Mutational analysis of a nanobody modelled against a DUF4065 domain-containing protein

The starting design is a 124-residue nanobody (VHH) that sets all three CDRs against a DUF4065 domain-containing protein from Alphaproteobacteria. All structures are computed, and every change in binding is a model's assessment of a predicted interface, not a measurement. Residues are numbered sequentially along each chain, not by an antibody scheme.

Target: MVAAITPSTLADFLLVESRERGEVLTNLKLQKLLYYAQAWRLALANEPLVEEDFQAWVHGPVLPSQYHRFKDFQWRPLSVDLTRPDFAGTGIDAHLVEIVDVFGSETAVALELMTHREKPWLDARGDLPLDALSDAVIPKRSMAEYYRGL

Starting nanobody: QVQLQESGGGLVQAGGSLRLSCAASGRLSALDSIGWFRQAPGKEREFVATVSWEYGNIVYADFVKGRFTLSRDNAKNMVYLQMNSLKPEDTAVYYCGADLVTEGDDFDFDYDYWGQGTQVTVSS

The nanobody addresses a helical stretch of the target bearing His68, Arg69, Lys71 and Asp72. Binder Asp32, Asp99 and Asp105 form salt bridges with target Lys71, while binder Ser33, Thr50, Ser52 and Tyr111 hydrogen-bond to target Asp72. CDR3 extends to target Trp57, His59, Tyr67 and Trp75, and toward the Leu133–Asp135 loop. Each round mutates the nanobody and is compared with the reference, the best design so far.

In round 1, S52E and Y55W together rank far lower. In the reference, these CDR2 positions hydrogen-bond to target Asp72 and Ser65, respectively. The variant has no reliable pose, so its contacts offer no explanation.

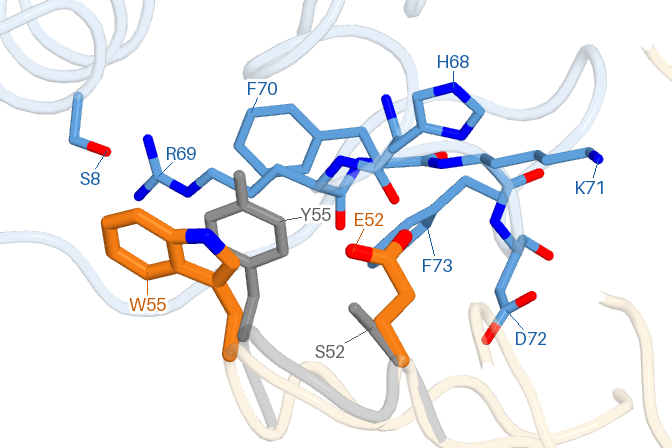
S52E and Y55W overlaid on the earlier pose near target His68, Arg69 and Asp72, with old side chains gray, new ones orange and target residues blue. Only one of the repeated predictions is pictured each time, with dashes for its possible hydrogen bonds; the text follows the consensus of the predictions, so the two can differ.

Round 2 combines T50H with E103L, and predicted affinity decreases sharply. In CDR3, Leu103 replaces a like-charge approach to target Asp135 with contact along Leu133–Asp135. His50 keeps the threonine's bond to target Asp72 and reaches Arg69, but the nanobody shifts, and its Ser33 and Ser52 lose Asp72. The larger residue at 50 may crowd the helix, though neither mutation is isolated.

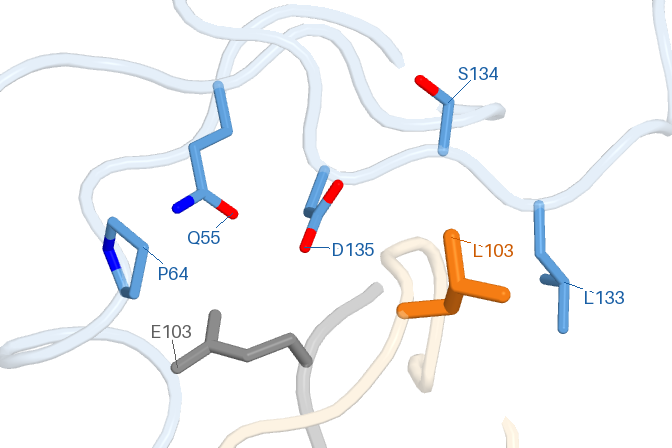
E103L beside target Leu133, Ser134 and Asp135.

Y55H, in round 3, is computed to be strongly unfavorable. Tyr55 lies against target His68 and Arg69 and hydrogen-bonds to the Ser65 backbone, whereas histidine retains only Arg69. The shorter side chain probably cannot span the same distance.

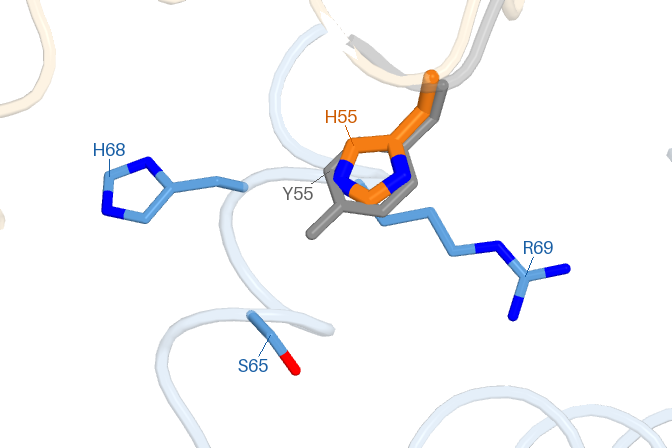
Y55H with target Ser65, His68 and Arg69.

Round 4 pairs G104H with D105E in CDR3 and ranks lower. His104 meets target Leu133, which glycine only grazes. Glu105 stays against target Trp57 and Tyr67 and adds His59, but lacks the aspartate's salt bridge to Lys71. The pose shifts, and binder Asp106 loses its bond to the target Val58 backbone. An acid one carbon longer may fit this position poorly.

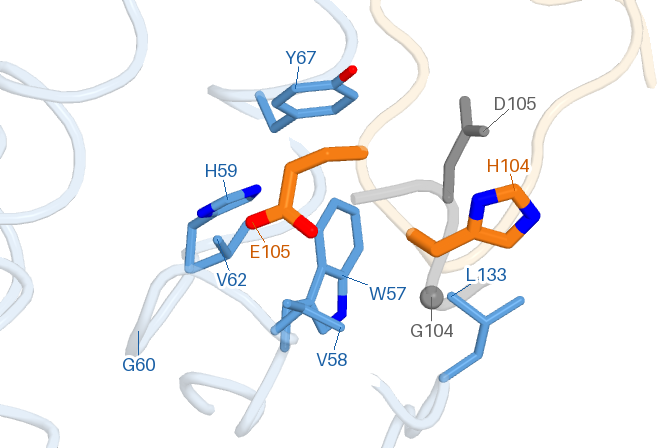
G104H and D105E near target Trp57, His59, Tyr67 and Leu133.

With T102I and F109W in round 5, predicted affinity is lower. Position 102 only brushes target His68 either way. Trp109 keeps the phenylalanine's contacts with target Lys71, Gln74 and Trp75 and adds a hydrogen bond to the Lys71 backbone. Binder Asp106 again loses its bond to Val58, suggesting a disturbance elsewhere in CDR3.

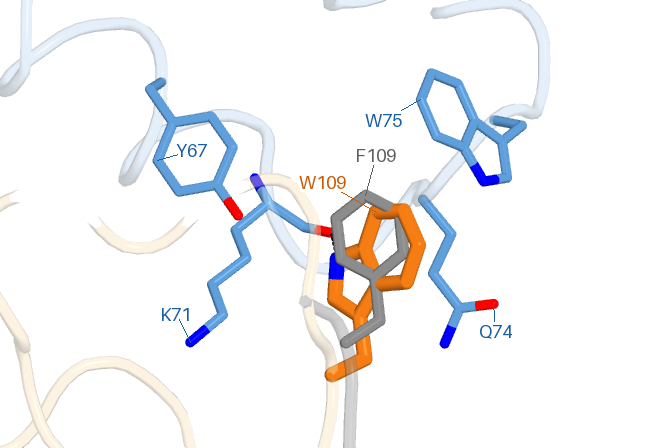
F109W against target Lys71, Gln74 and Trp75.

Round 6 introduces F107W, and predicted affinity increases. Phe107 of CDR3 sits among target Asn27, Leu28, His59, Tyr67 and Trp75. Tryptophan keeps these neighbors and the backbone hydrogen bond to Tyr67, and also reaches Gln31, Trp57 and Val62. Its larger ring appears to fill this aromatic-rich pocket more completely. The variant becomes the reference.

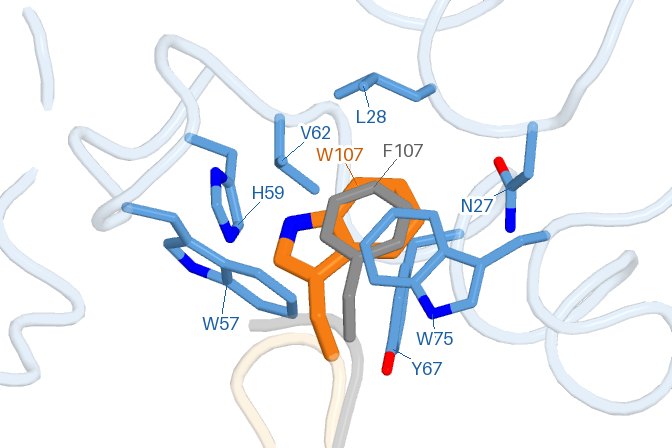
F107W among target Leu28, Trp57, His59, Val62, Tyr67 and Trp75.

In round 7, D99E with the reversion W107F is expected to hurt. Glu99 preserves the CDR3 salt bridge to target Lys71, although binder Asp105 loses its own. Phe107 retains only target Leu28, His59 and Trp75. This agrees with round 6, but Glu99 may share the cost.

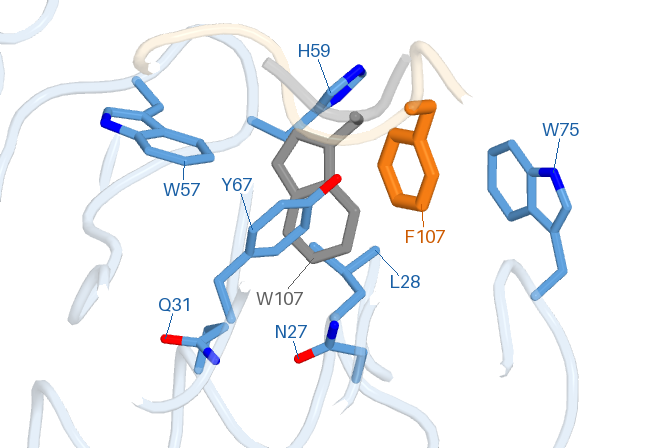
W107F with target Leu28, Trp57, His59, Tyr67 and Trp75.

Round 8 brings T50R and G104F, which rank much lower. Phe104 gains contact with target Trp57 and Leu133–Asp135, and Arg50 turns a hydrogen bond to target Asp72 into a salt bridge. However, the pose moves, binder Asp32 loses its bonds to His68 and Lys71, and binder Ser33 loses Asp72. As in round 2, bulk at 50 may displace the surrounding polar network.

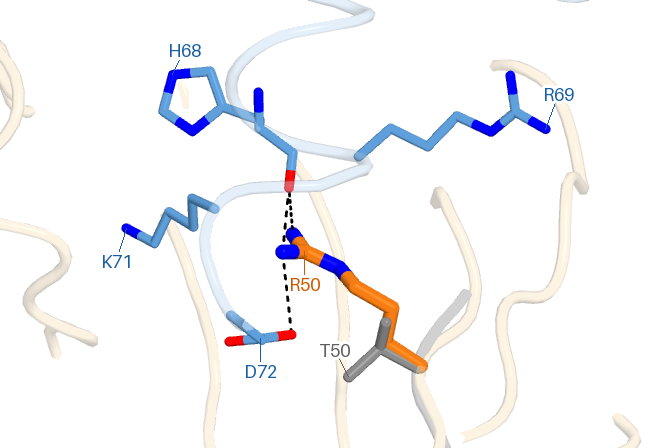
T50R near target His68, Arg69, Lys71 and Asp72, with the old binder overlaid on the new pose.

For V59P and W107Y in round 9, predicted affinity is far lower. Pro59 in CDR2 touches target Asp72 and Phe73 as valine does. Tyr107 gives up target Asn27, Gln31 and Trp57 and the backbone bond to Tyr67. An underfilled pocket is a plausible cause, as is backbone strain from proline.

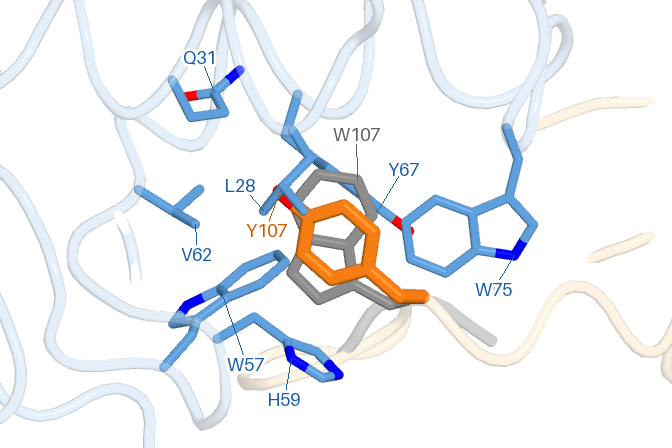
W107Y among target Leu28, Gln31, Trp57, His59 and Tyr67.

G104R, in round 10, leaves predicted affinity essentially unchanged. Unlike glycine, arginine rests against target Leu133 and forms a salt bridge with Asp135. The cost of desolvating and ordering a long charged side chain may cancel the gain. The reference stands.

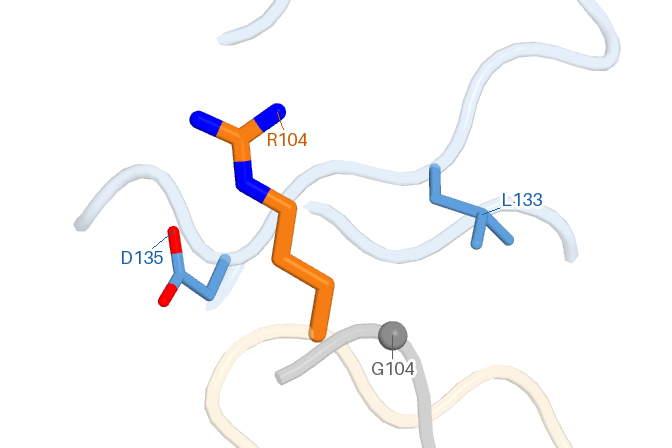
G104R beside target Leu133 and Asp135.

Round 11 combines G104H with Y111W and is computed to be favorable. His104 lies along target Leu133 and Ser134, and its backbone hydrogen-bonds to Asp135. Trp111, late in CDR3, loses the tyrosine's bond to target Asp72, while binder Asp105 gains one to Tyr67. The new loop contacts may account for the gain, but His104 also appears in the lower-ranked variant of round 4 and is not isolated here. Both mutations join the reference.

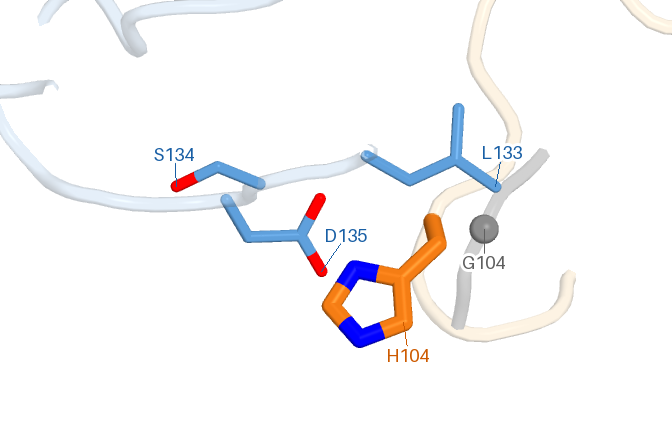
G104H along target Leu133, Ser134 and Asp135.

In round 12, S52N with D106N ranks about level. Asn106 reproduces the aspartate's contacts with target Trp57, Val58 and Leu133, suggesting that charge is dispensable there. Ser52 makes only slight contact in this reference, and Asn52 adds a bond to the target His68 backbone. Loss of the binder's Asp32 salt bridge and Tyr55 hydrogen bond may offset it. Neither mutation is kept.

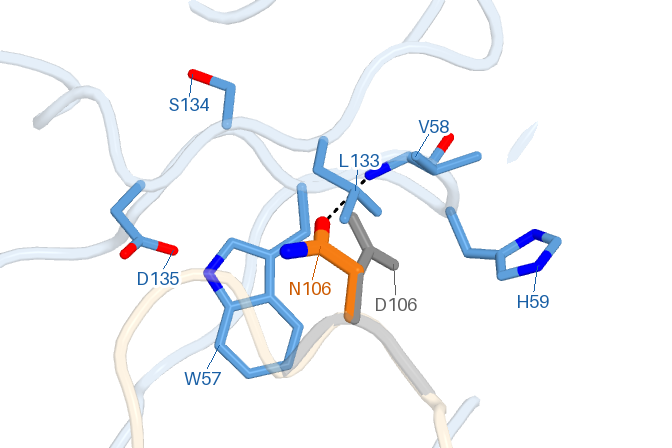
D106N near target Trp57, Val58 and Leu133.

N57V and E103P, in round 13, are expected to help. Val57 in CDR2 forfeits a hydrogen bond to the target Arg69 backbone and only skims Arg69, Phe73 and Val80. Pro103, like the glutamate, hardly meets target Asp135. The contacts do not explain the gain, although proline could stiffen CDR3 and does remove a negative charge near Asp135. Both are carried forward.

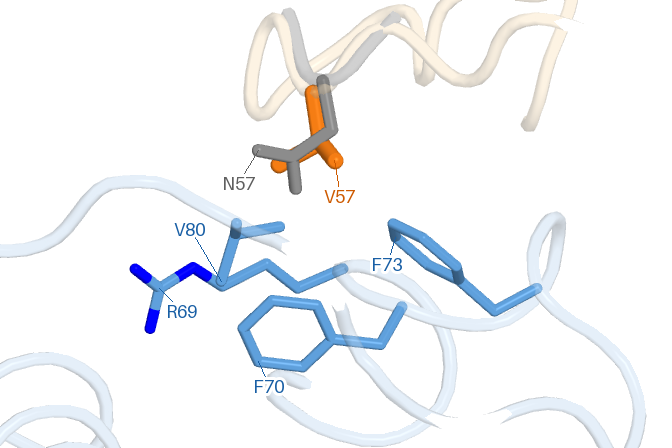
N57V near target Arg69, Phe73 and Val80.

Round 14 makes S52K, and predicted affinity decreases steeply. Lysine presses against target His68 and Arg69, which serine scarcely touches, and bonds to the His68 backbone. Binder Asp32 loses its salt bridge, and binder Tyr55 and Val59 lose contact with Ser65 and Asp72, respectively. A long cation probably suits this tight space beside Arg69 poorly.

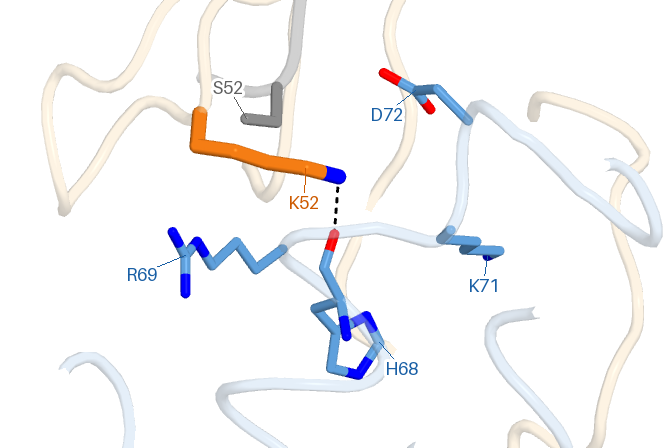
S52K with target His68, Arg69, Lys71 and Asp72.

D108S with F109A, in round 15, is computed to be highly unfavorable. Ser108 lacks the backbone hydrogen bond that Asp108 makes to target Lys71. Ala109 has only marginal contact with Gln74, where phenylalanine covers Lys71, Gln74 and Trp75. Loss of that aromatic surface likely matters, though the two effects are not separated.

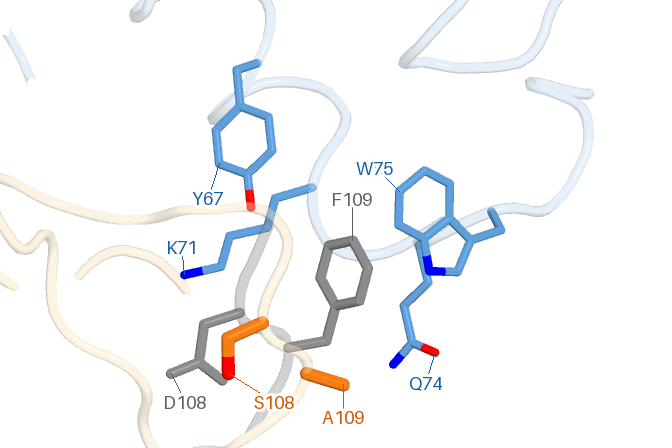
D108S and F109A near target Tyr67, Lys71, Gln74 and Trp75.

In round 16, S52L ranks far lower. Leucine makes fuller contact than serine with target Ser65, His68 and Arg69, but binder Ser33 and Thr50 lose their bonds to Asp72, and binder Asp32 loses Lys71. Since leucine is uncharged, size seems the common problem at 52: asparagine is tolerated, while variants with glutamate, lysine or leucine fare badly.

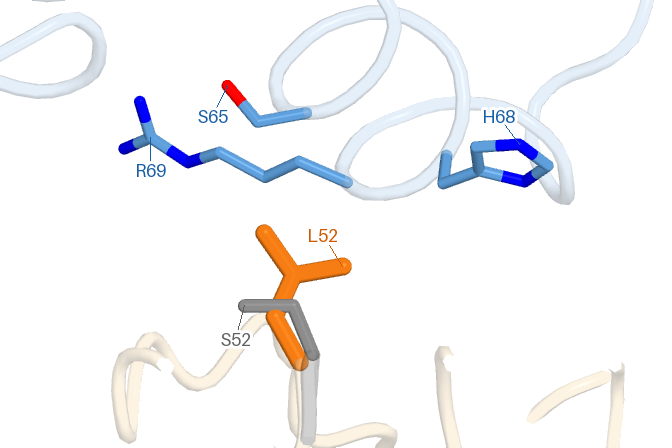
S52L near target Ser65, His68 and Arg69, with the old binder overlaid on the new pose.

Round 17 pairs V57E with W111A, and predicted affinity is much lower. Glu57 leans on target Arg69 without forming a salt bridge, and Ala111 loses the tryptophan's slight contact with Asp72. The pose shifts, costing binder Tyr55 its hold on Ser65 and Arg69. Trp111 may support CDR3 internally, or Glu57 may disturb CDR2.

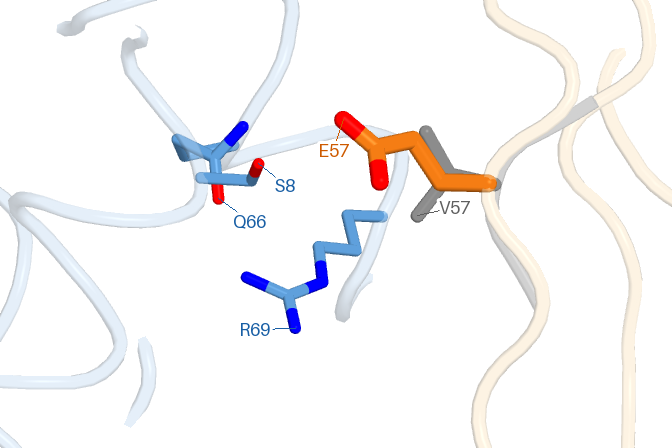
V57E near target Gln66 and Arg69, with the old binder overlaid on the new pose.

The best design overall is that of round 13, carrying N57V, E103P, G104H, F107W and Y111W. It ranks far higher than the start, and its interface is predicted with confidence.

Final nanobody: QVQLQESGGGLVQAGGSLRLSCAASGRLSALDSIGWFRQAPGKEREFVATVSWEYGVIVYADFVKGRFTLSRDNAKNMVYLQMNSLKPEDTAVYYCGADLVTPHDDWDFDWDYWGQGTQVTVSS

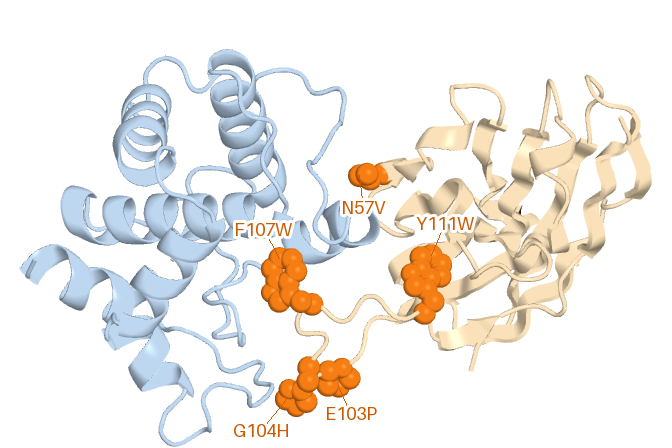
The final complex, with the target pale blue, the binder pale orange and side chains that differ from the start as orange spheres.

The predictions favor a binder that fills the pocket around target Trp57, His59 and Tyr67 with tryptophan at 107, the only gain traced to a single mutation. They favor keeping Tyr55 against target Ser65, His68 and Arg69, and Phe109 over Lys71, Gln74 and Trp75. The best design surrounds target Lys71 with aspartates at 32, 99 and 105, and meets target Asp72 with small hydroxyl side chains at 33 and 50. Binder His104 with Trp111, and Val57 with Pro103, are supported as pairs. The predictions argue against bulky residues at 52 and smaller rings at 55 or 107. Less directly, they disfavor large residues at 50, longer acids at 99 or 105, and alanine at 109 or 111. A new contact is expected to be worth little if it dislodges the polar network around target Lys71 and Asp72.